Minibinder design against a PemK/MazF family toxin

The target is a PemK/MazF family toxin from a type II toxin-antitoxin system in Verrucomicrobiota, possibly just one domain of the protein.

Target sequence: MRLVAYSSIAGAELPNLVGLQDEKLGALPTVLVCPLKGGIALTSLRVEVQWAGKSLIGCPELAQPIRRTALQAKGWLEEEPSRKIMERFQLLLAR

The starting design is a helical minibinder of 85 residues: NLIEFMTPEERRALASAIAYTAYLKYVAGEINEEELVETAYRKLSEAFSKEERLRTAEYHEKEFGEEDPEYRRYIRRLRRRIERD

The site on the target includes a hydrophobic helical patch (F89, L92, L93), strand segments (T30 to L32, Q64 to R67) and loops carrying L25, P29, E61, L62, A63 and R95. All structures here are modelled, and the effect of each change is inferred from those predictions rather than measured. Each mutant is compared with its parent, the best design so far. Edits are always in the binder.

1. Q: What do N1Q and A17I do to the starting design? A: The modelled interaction gets much weaker. Position 1 has no lasting contact before or after. In the first helix, A17 rests against target F89, and isoleucine also reaches target A63 and L93. Meanwhile binder F64 loses target R67. A branched side chain may crowd the helix off its seat, although the added hydrophobic contacts do not themselves explain the loss.

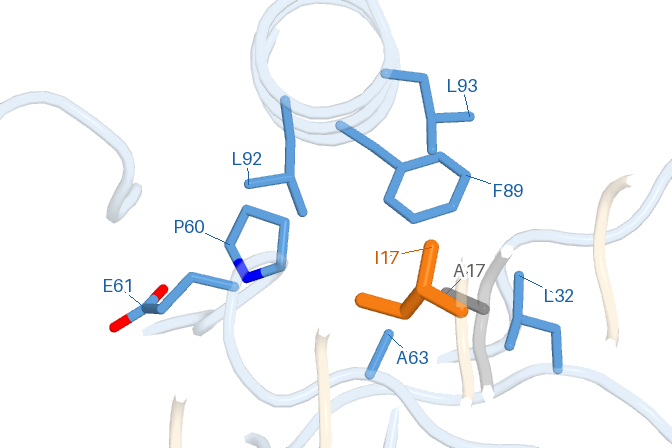
A17I near target A63, F89 and L93, with the old side chain gray, the new one orange and target residues blue. Throughout, dashed lines are the polar contacts of just the one model drawn; the description keeps to bonds found in a majority of the models.

2. Q: How do K43N and E46D, in the second helix, fare? A: They are predicted to be harmless, with no real gain either. K43 hydrogen-bonds to the backbone of target L93, whereas N43 makes a backbone hydrogen bond with target R95. The shorter D46 keeps the salt bridge to R95, so either acid seems able to serve. The parent stays.

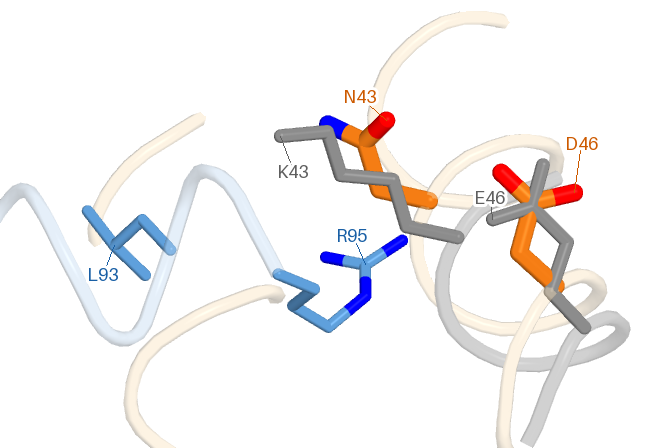
K43N and E46D beside target L93 and R95.

3. Q: What follows from S16E with E63V? A: The modelled interaction is essentially unchanged, and the parent stays. S16 only grazes target Q64 and P65, while glutamate settles against Q64. In the third helix, V63 gives up both the salt bridge and the backbone hydrogen bond to target R67. Either those links are dispensable or new contacts compensate, such as a hydrogen bond from binder Y20 to target T30.

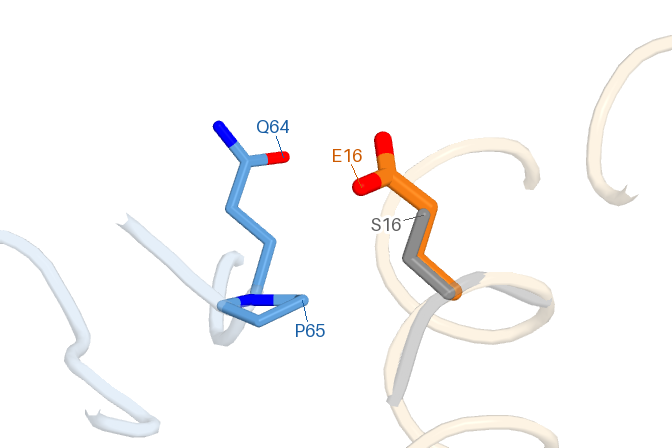
S16E beside target Q64 and P65.

4. Q: What about E10V, E46Y and E63L? A: This mutant is predicted to be harmful. V10 still touches target E61 and removes a pairing of like charges, which should be favorable. However, Y46 trades the salt bridge with target R95 for a hydrogen bond and packing, and L63 keeps only the backbone bond to target R67. Losing both charge pairs may outweigh the relief at position 10.

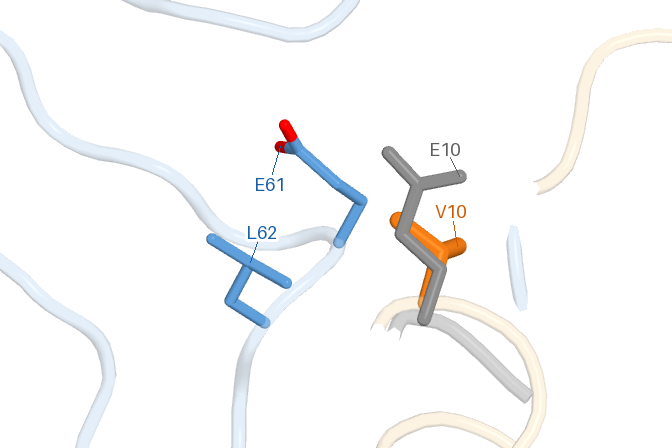
E10V beside target E61 and L62.

5. Q: How does the binder take L24I, F64T and E67Y? A: The modelled interaction weakens sharply. I24 keeps target Q21 but loses L32. F64 spreads across target T30, P65, I66 and R67, of which the small, polar threonine retains only T30. Y67 gains a hydrogen bond to target R67, while binder E63 loses its backbone bond there. Reduced hydrophobic cover of the strands is a plausible cause.

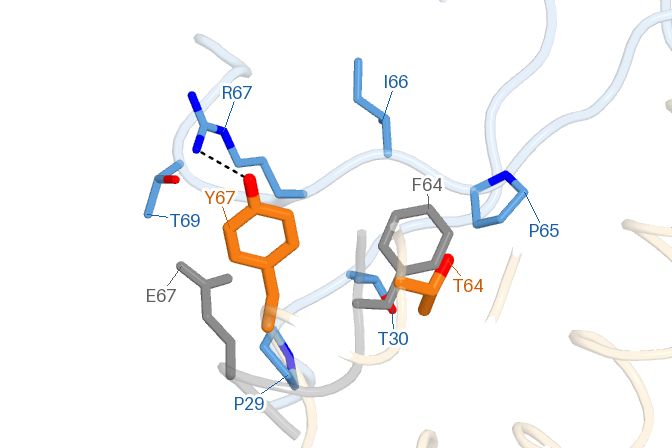
F64T and E67Y near target T30, P65, I66 and R67.

6. Q: What happens with E9L, A13M and S16I in the first helix? A: They are predicted to be very harmful. E9 and A13 both lie against target L62, but L9 loses that contact and M13 only brushes it. I16 gains target P65, while binder H60 loses P65 and binder A17 moves from target F89 to A63. The added bulk may displace a helix that needs to lie close.

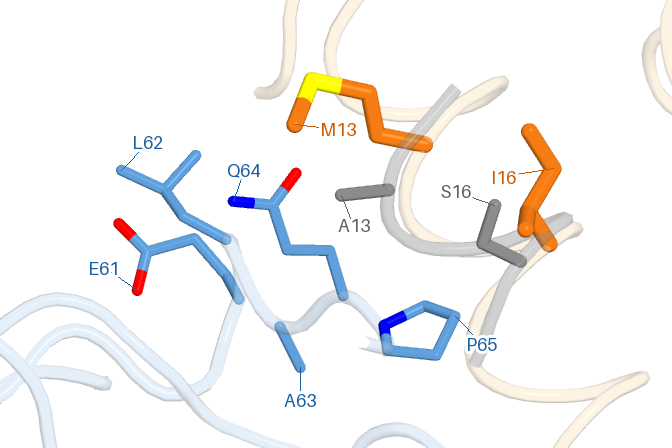
A13M and S16I near target L62, A63, Q64 and P65.

7. Q: What is the effect of A17S and E34R? A: The modelled interaction gets stronger, and this mutant becomes the parent. Serine keeps alanine's contact with target F89 and adds a hydrogen bond to the backbone of target A63. A small hydroxyl can satisfy a backbone group without needing much room. Position 34 has no stable target contact in either form, so serine is the likelier contributor, though neither edit is tested alone.

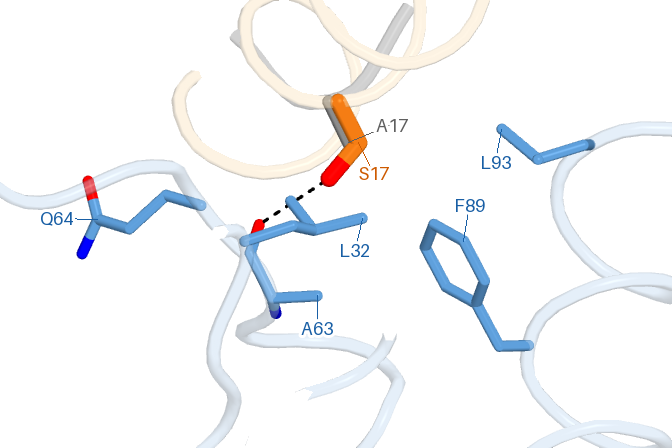
A17S among target L32, A63, Q64, F89 and L93.

8. Q: Where do E9V, T21M and E63R lead? A: To a much weaker modelled interaction. V9 scarcely reaches target L62. T21 sits against target F89 and L93, whereas methionine keeps F89 and exchanges L93 for L32. R63 retains the backbone bond to target R67 but replaces the salt bridge with a like charge. Any of these could contribute.

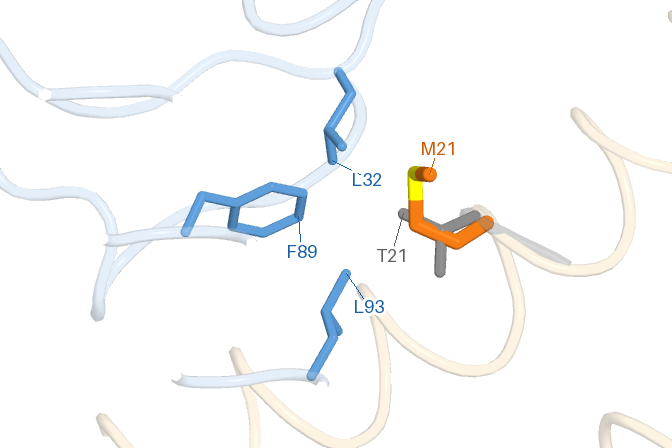
T21M among target L32, F89 and L93.

9. Q: How does L14A with E63K turn out? A: The pair is predicted to be harmful. L14 lightly touches target L92 and L93, and alanine keeps only a faint contact with L93. K63 holds the backbone bond to target R67 without the salt bridge. Since mutant 3 tolerates losing that bridge, the cost may come from the added positive charge or the smaller residue at 14.

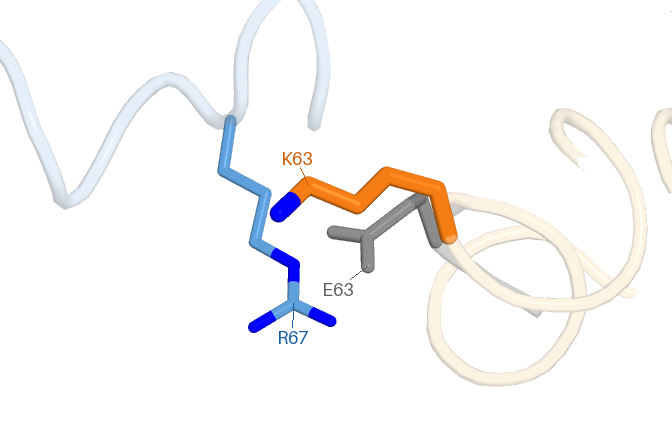
E63K beside target R67.

10. Q: What comes of E9A, L14I and D68S? A: The modelled interaction becomes far weaker. I14 makes firmer contact than leucine, meeting target E61 and L92. But A9 loses target L62, the loop residue S68 only skims target P29 where aspartate lies against it, and binder F64 loses target R67. Losses at both ends of the interface may outweigh the local gain.

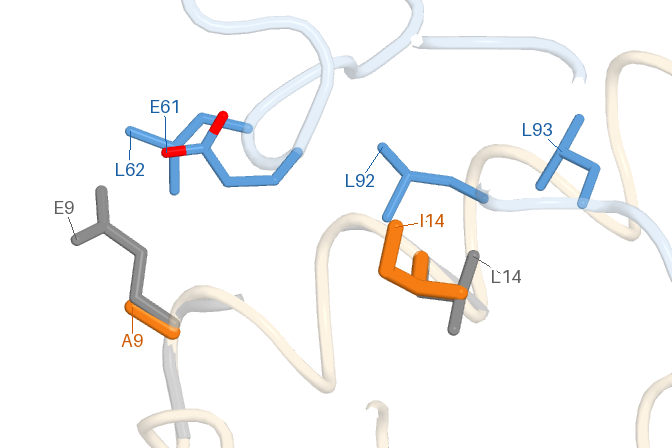
L14I and E9A near target E61, L62, L92 and L93.

11. Q: What do Y20H and K43L change? A: They are predicted to be strongly harmful. Y20, in the first helix, lies across target T30, L32 and P65 and hydrogen-bonds to the T30 backbone. Histidine keeps those neighbors and bonds to T30, but no longer to its backbone, perhaps because it is shorter. L43 cannot make lysine's hydrogen bond to target L93. Binder E9 and E10 also lose their contacts and S17 its hydrogen bond, suggesting that the helix shifts.

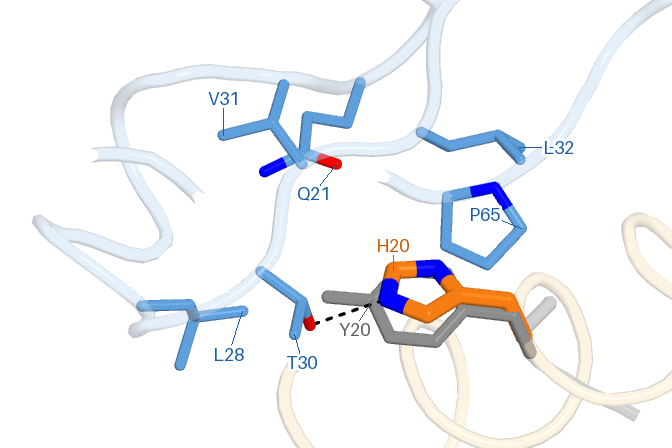
Y20H near target T30, V31, L32 and P65.

12. Q: How about Y20I, A28K and E67D? A: This mutant is predicted to be very harmful, and the model cannot place it on the target with confidence. In the parent, A28 just grazes target L25, and E67 grazes target P29, R67 and T69. Isoleucine lacks the ring and hydroxyl that Y20 presents to target T30, making it the main suspect, but there are no reliable new contacts to check.

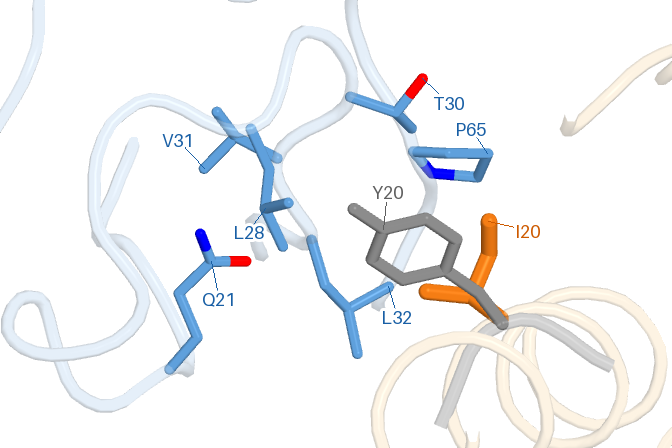
Y20I near target T30, V31, L32 and P65.

13. Q: What results from K43N, F64L and E67A? A: They are predicted to be helpful, and this mutant is the new parent. N43 loses the bond to target L93 and only brushes R95. L64 still covers target T30, P65 and I66 but releases R67, which A67 now meets more closely than glutamate does. Binder S16 gains a hydrogen bond to target Q64 and Y20 reaches target V31, though S17 loses its bond to target A63. Smaller nonpolar residues may let the third helix sit more snugly, but no single edit can be credited.

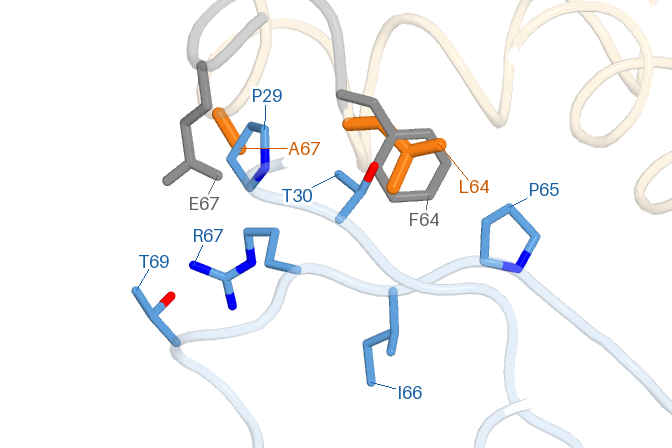
F64L and E67A near target T30, P65, I66 and R67.

14. Q: What does E10D do together with Y20H? A: The modelled interaction is greatly weakened. D10 leaves target E61 and only grazes L62. The parent's Y20 bonds to both the side chain and backbone of target T30, while histidine loses the backbone bond and the contact with target V31. Binder S16 also loses its bond to target Q64. The echo of mutant 11 points to position 20, although Y20H has a companion edit both times.

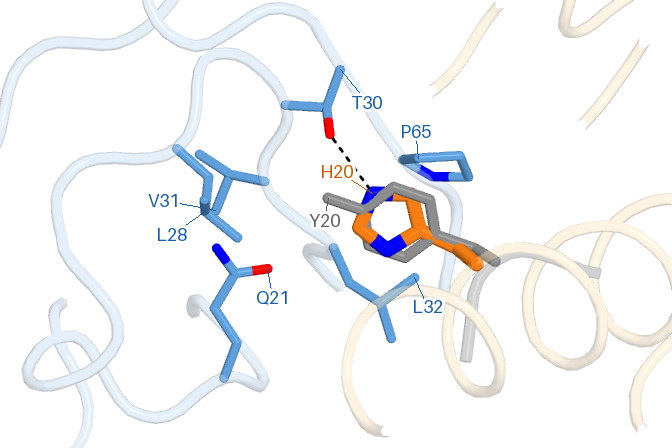
Y20H beside target T30, V31, L32 and P65.

15. Q: And E10L with L14M? A: The prediction is that they are harmful. L10 removes the like charge near target E61 and touches both E61 and L62. However, L14 rests on target L92 in this parent, and methionine hardly reaches it. Binder I3 and L24 also lose target R95 and L25, respectively. As in mutant 4, removing the apparent repulsion is not enough to yield a gain.

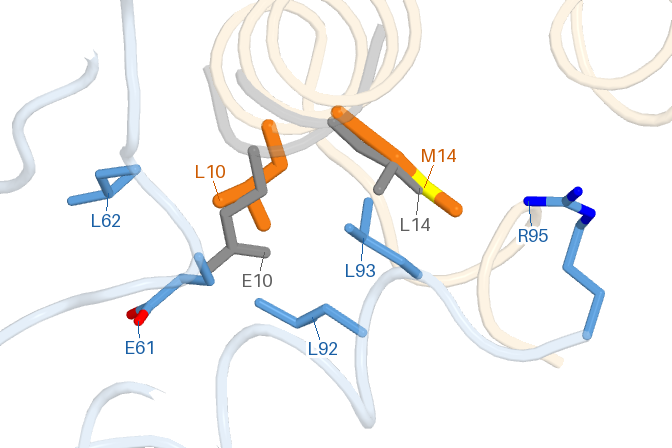
E10L and L14M near target E61, L62 and L92.

16. Q: What is the outcome of E9Y and A67L? A: The modelled interaction gets weaker. Y9 keeps glutamate's contact with target L62, and L67 adds target P29 to alanine's contact with R67. Yet binder Y20, H60 and L64 lose target V31, P65 and T30, respectively. The larger residue at 67 may prop the third helix away from the strands.

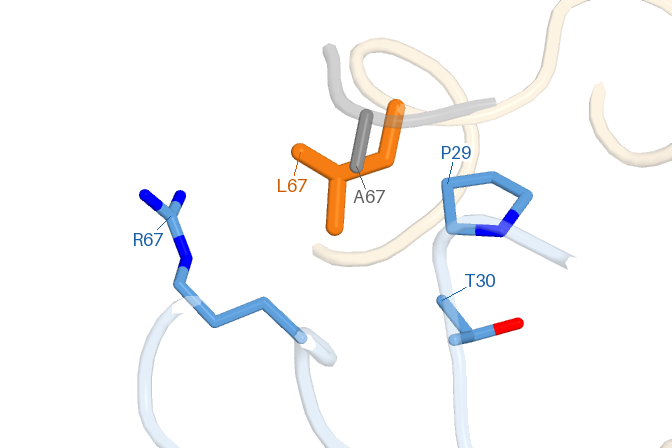
A67L beside target P29, T30 and R67.

17. Q: What happens on making S17H and T21E? A: They are predicted to be severely harmful, and no dependable bound arrangement emerges. In the parent, S17 touches target F89, and T21 touches F89 and L93. A bulky ring and a negative charge probably fit poorly against this close hydrophobic patch, though their separate effects are unknown.

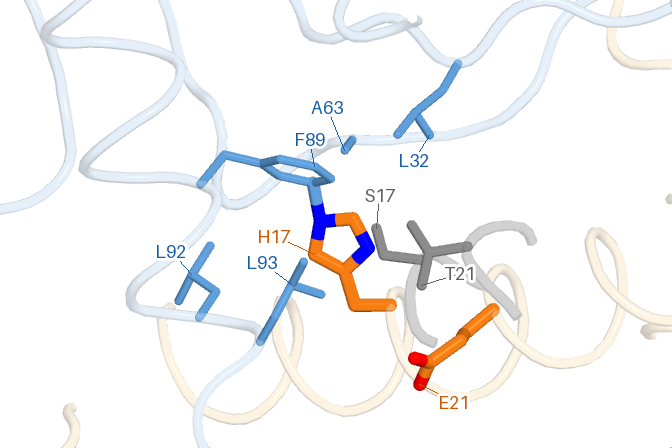
S17H and T21E near target F89, L92 and L93.

The best design is mutant 13, which carries A17S, E34R, K43N, F64L and E67A. Its modelled interaction is much stronger than that of the starting design, and its interface is predicted with confidence.

Final sequence: NLIEFMTPEERRALASSIAYTAYLKYVAGEINERELVETAYRNLSEAFSKEERLRTAEYHEKELGEADPEYRRYIRRLRRRIERD

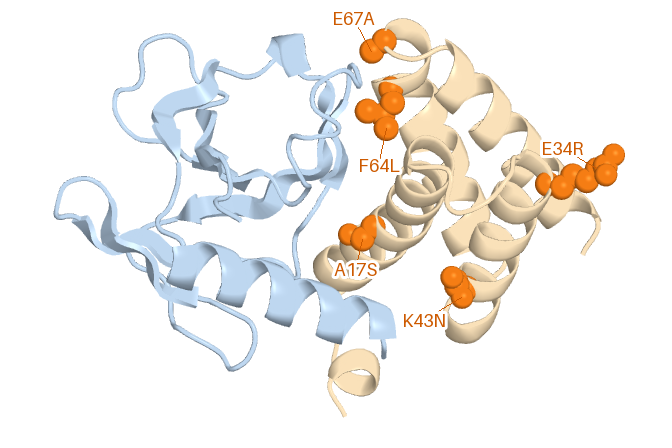
The final complex, with the target pale blue, the binder pale orange and side chains that differ from the start as orange spheres.

The predictions favor a binder whose first helix lies close to the target, with tyrosine at 20 hydrogen-bonding to target T30 and covering V31, L32 and P65. They favor small residues at 13, 16, 17 and 21: alanine against target L62, serine by Q64, and serine and threonine against F89 and L93. The best design also keeps E9 against target L62, L14 against L92, L24 against Q21 and L25, and an acid at 46 paired with R95. In the third helix, the preferred combination is leucine at 64 over target T30, P65 and I66, with alanine at 67 beside R67.

Because edits come in groups, the cautions are inferences. The predictions argue against replacing binder Y20 or E9, adding bulk at 13, 17, 21 or 67, putting a small polar residue at 64, or placing charge against target F89 and positive charge beside target R67.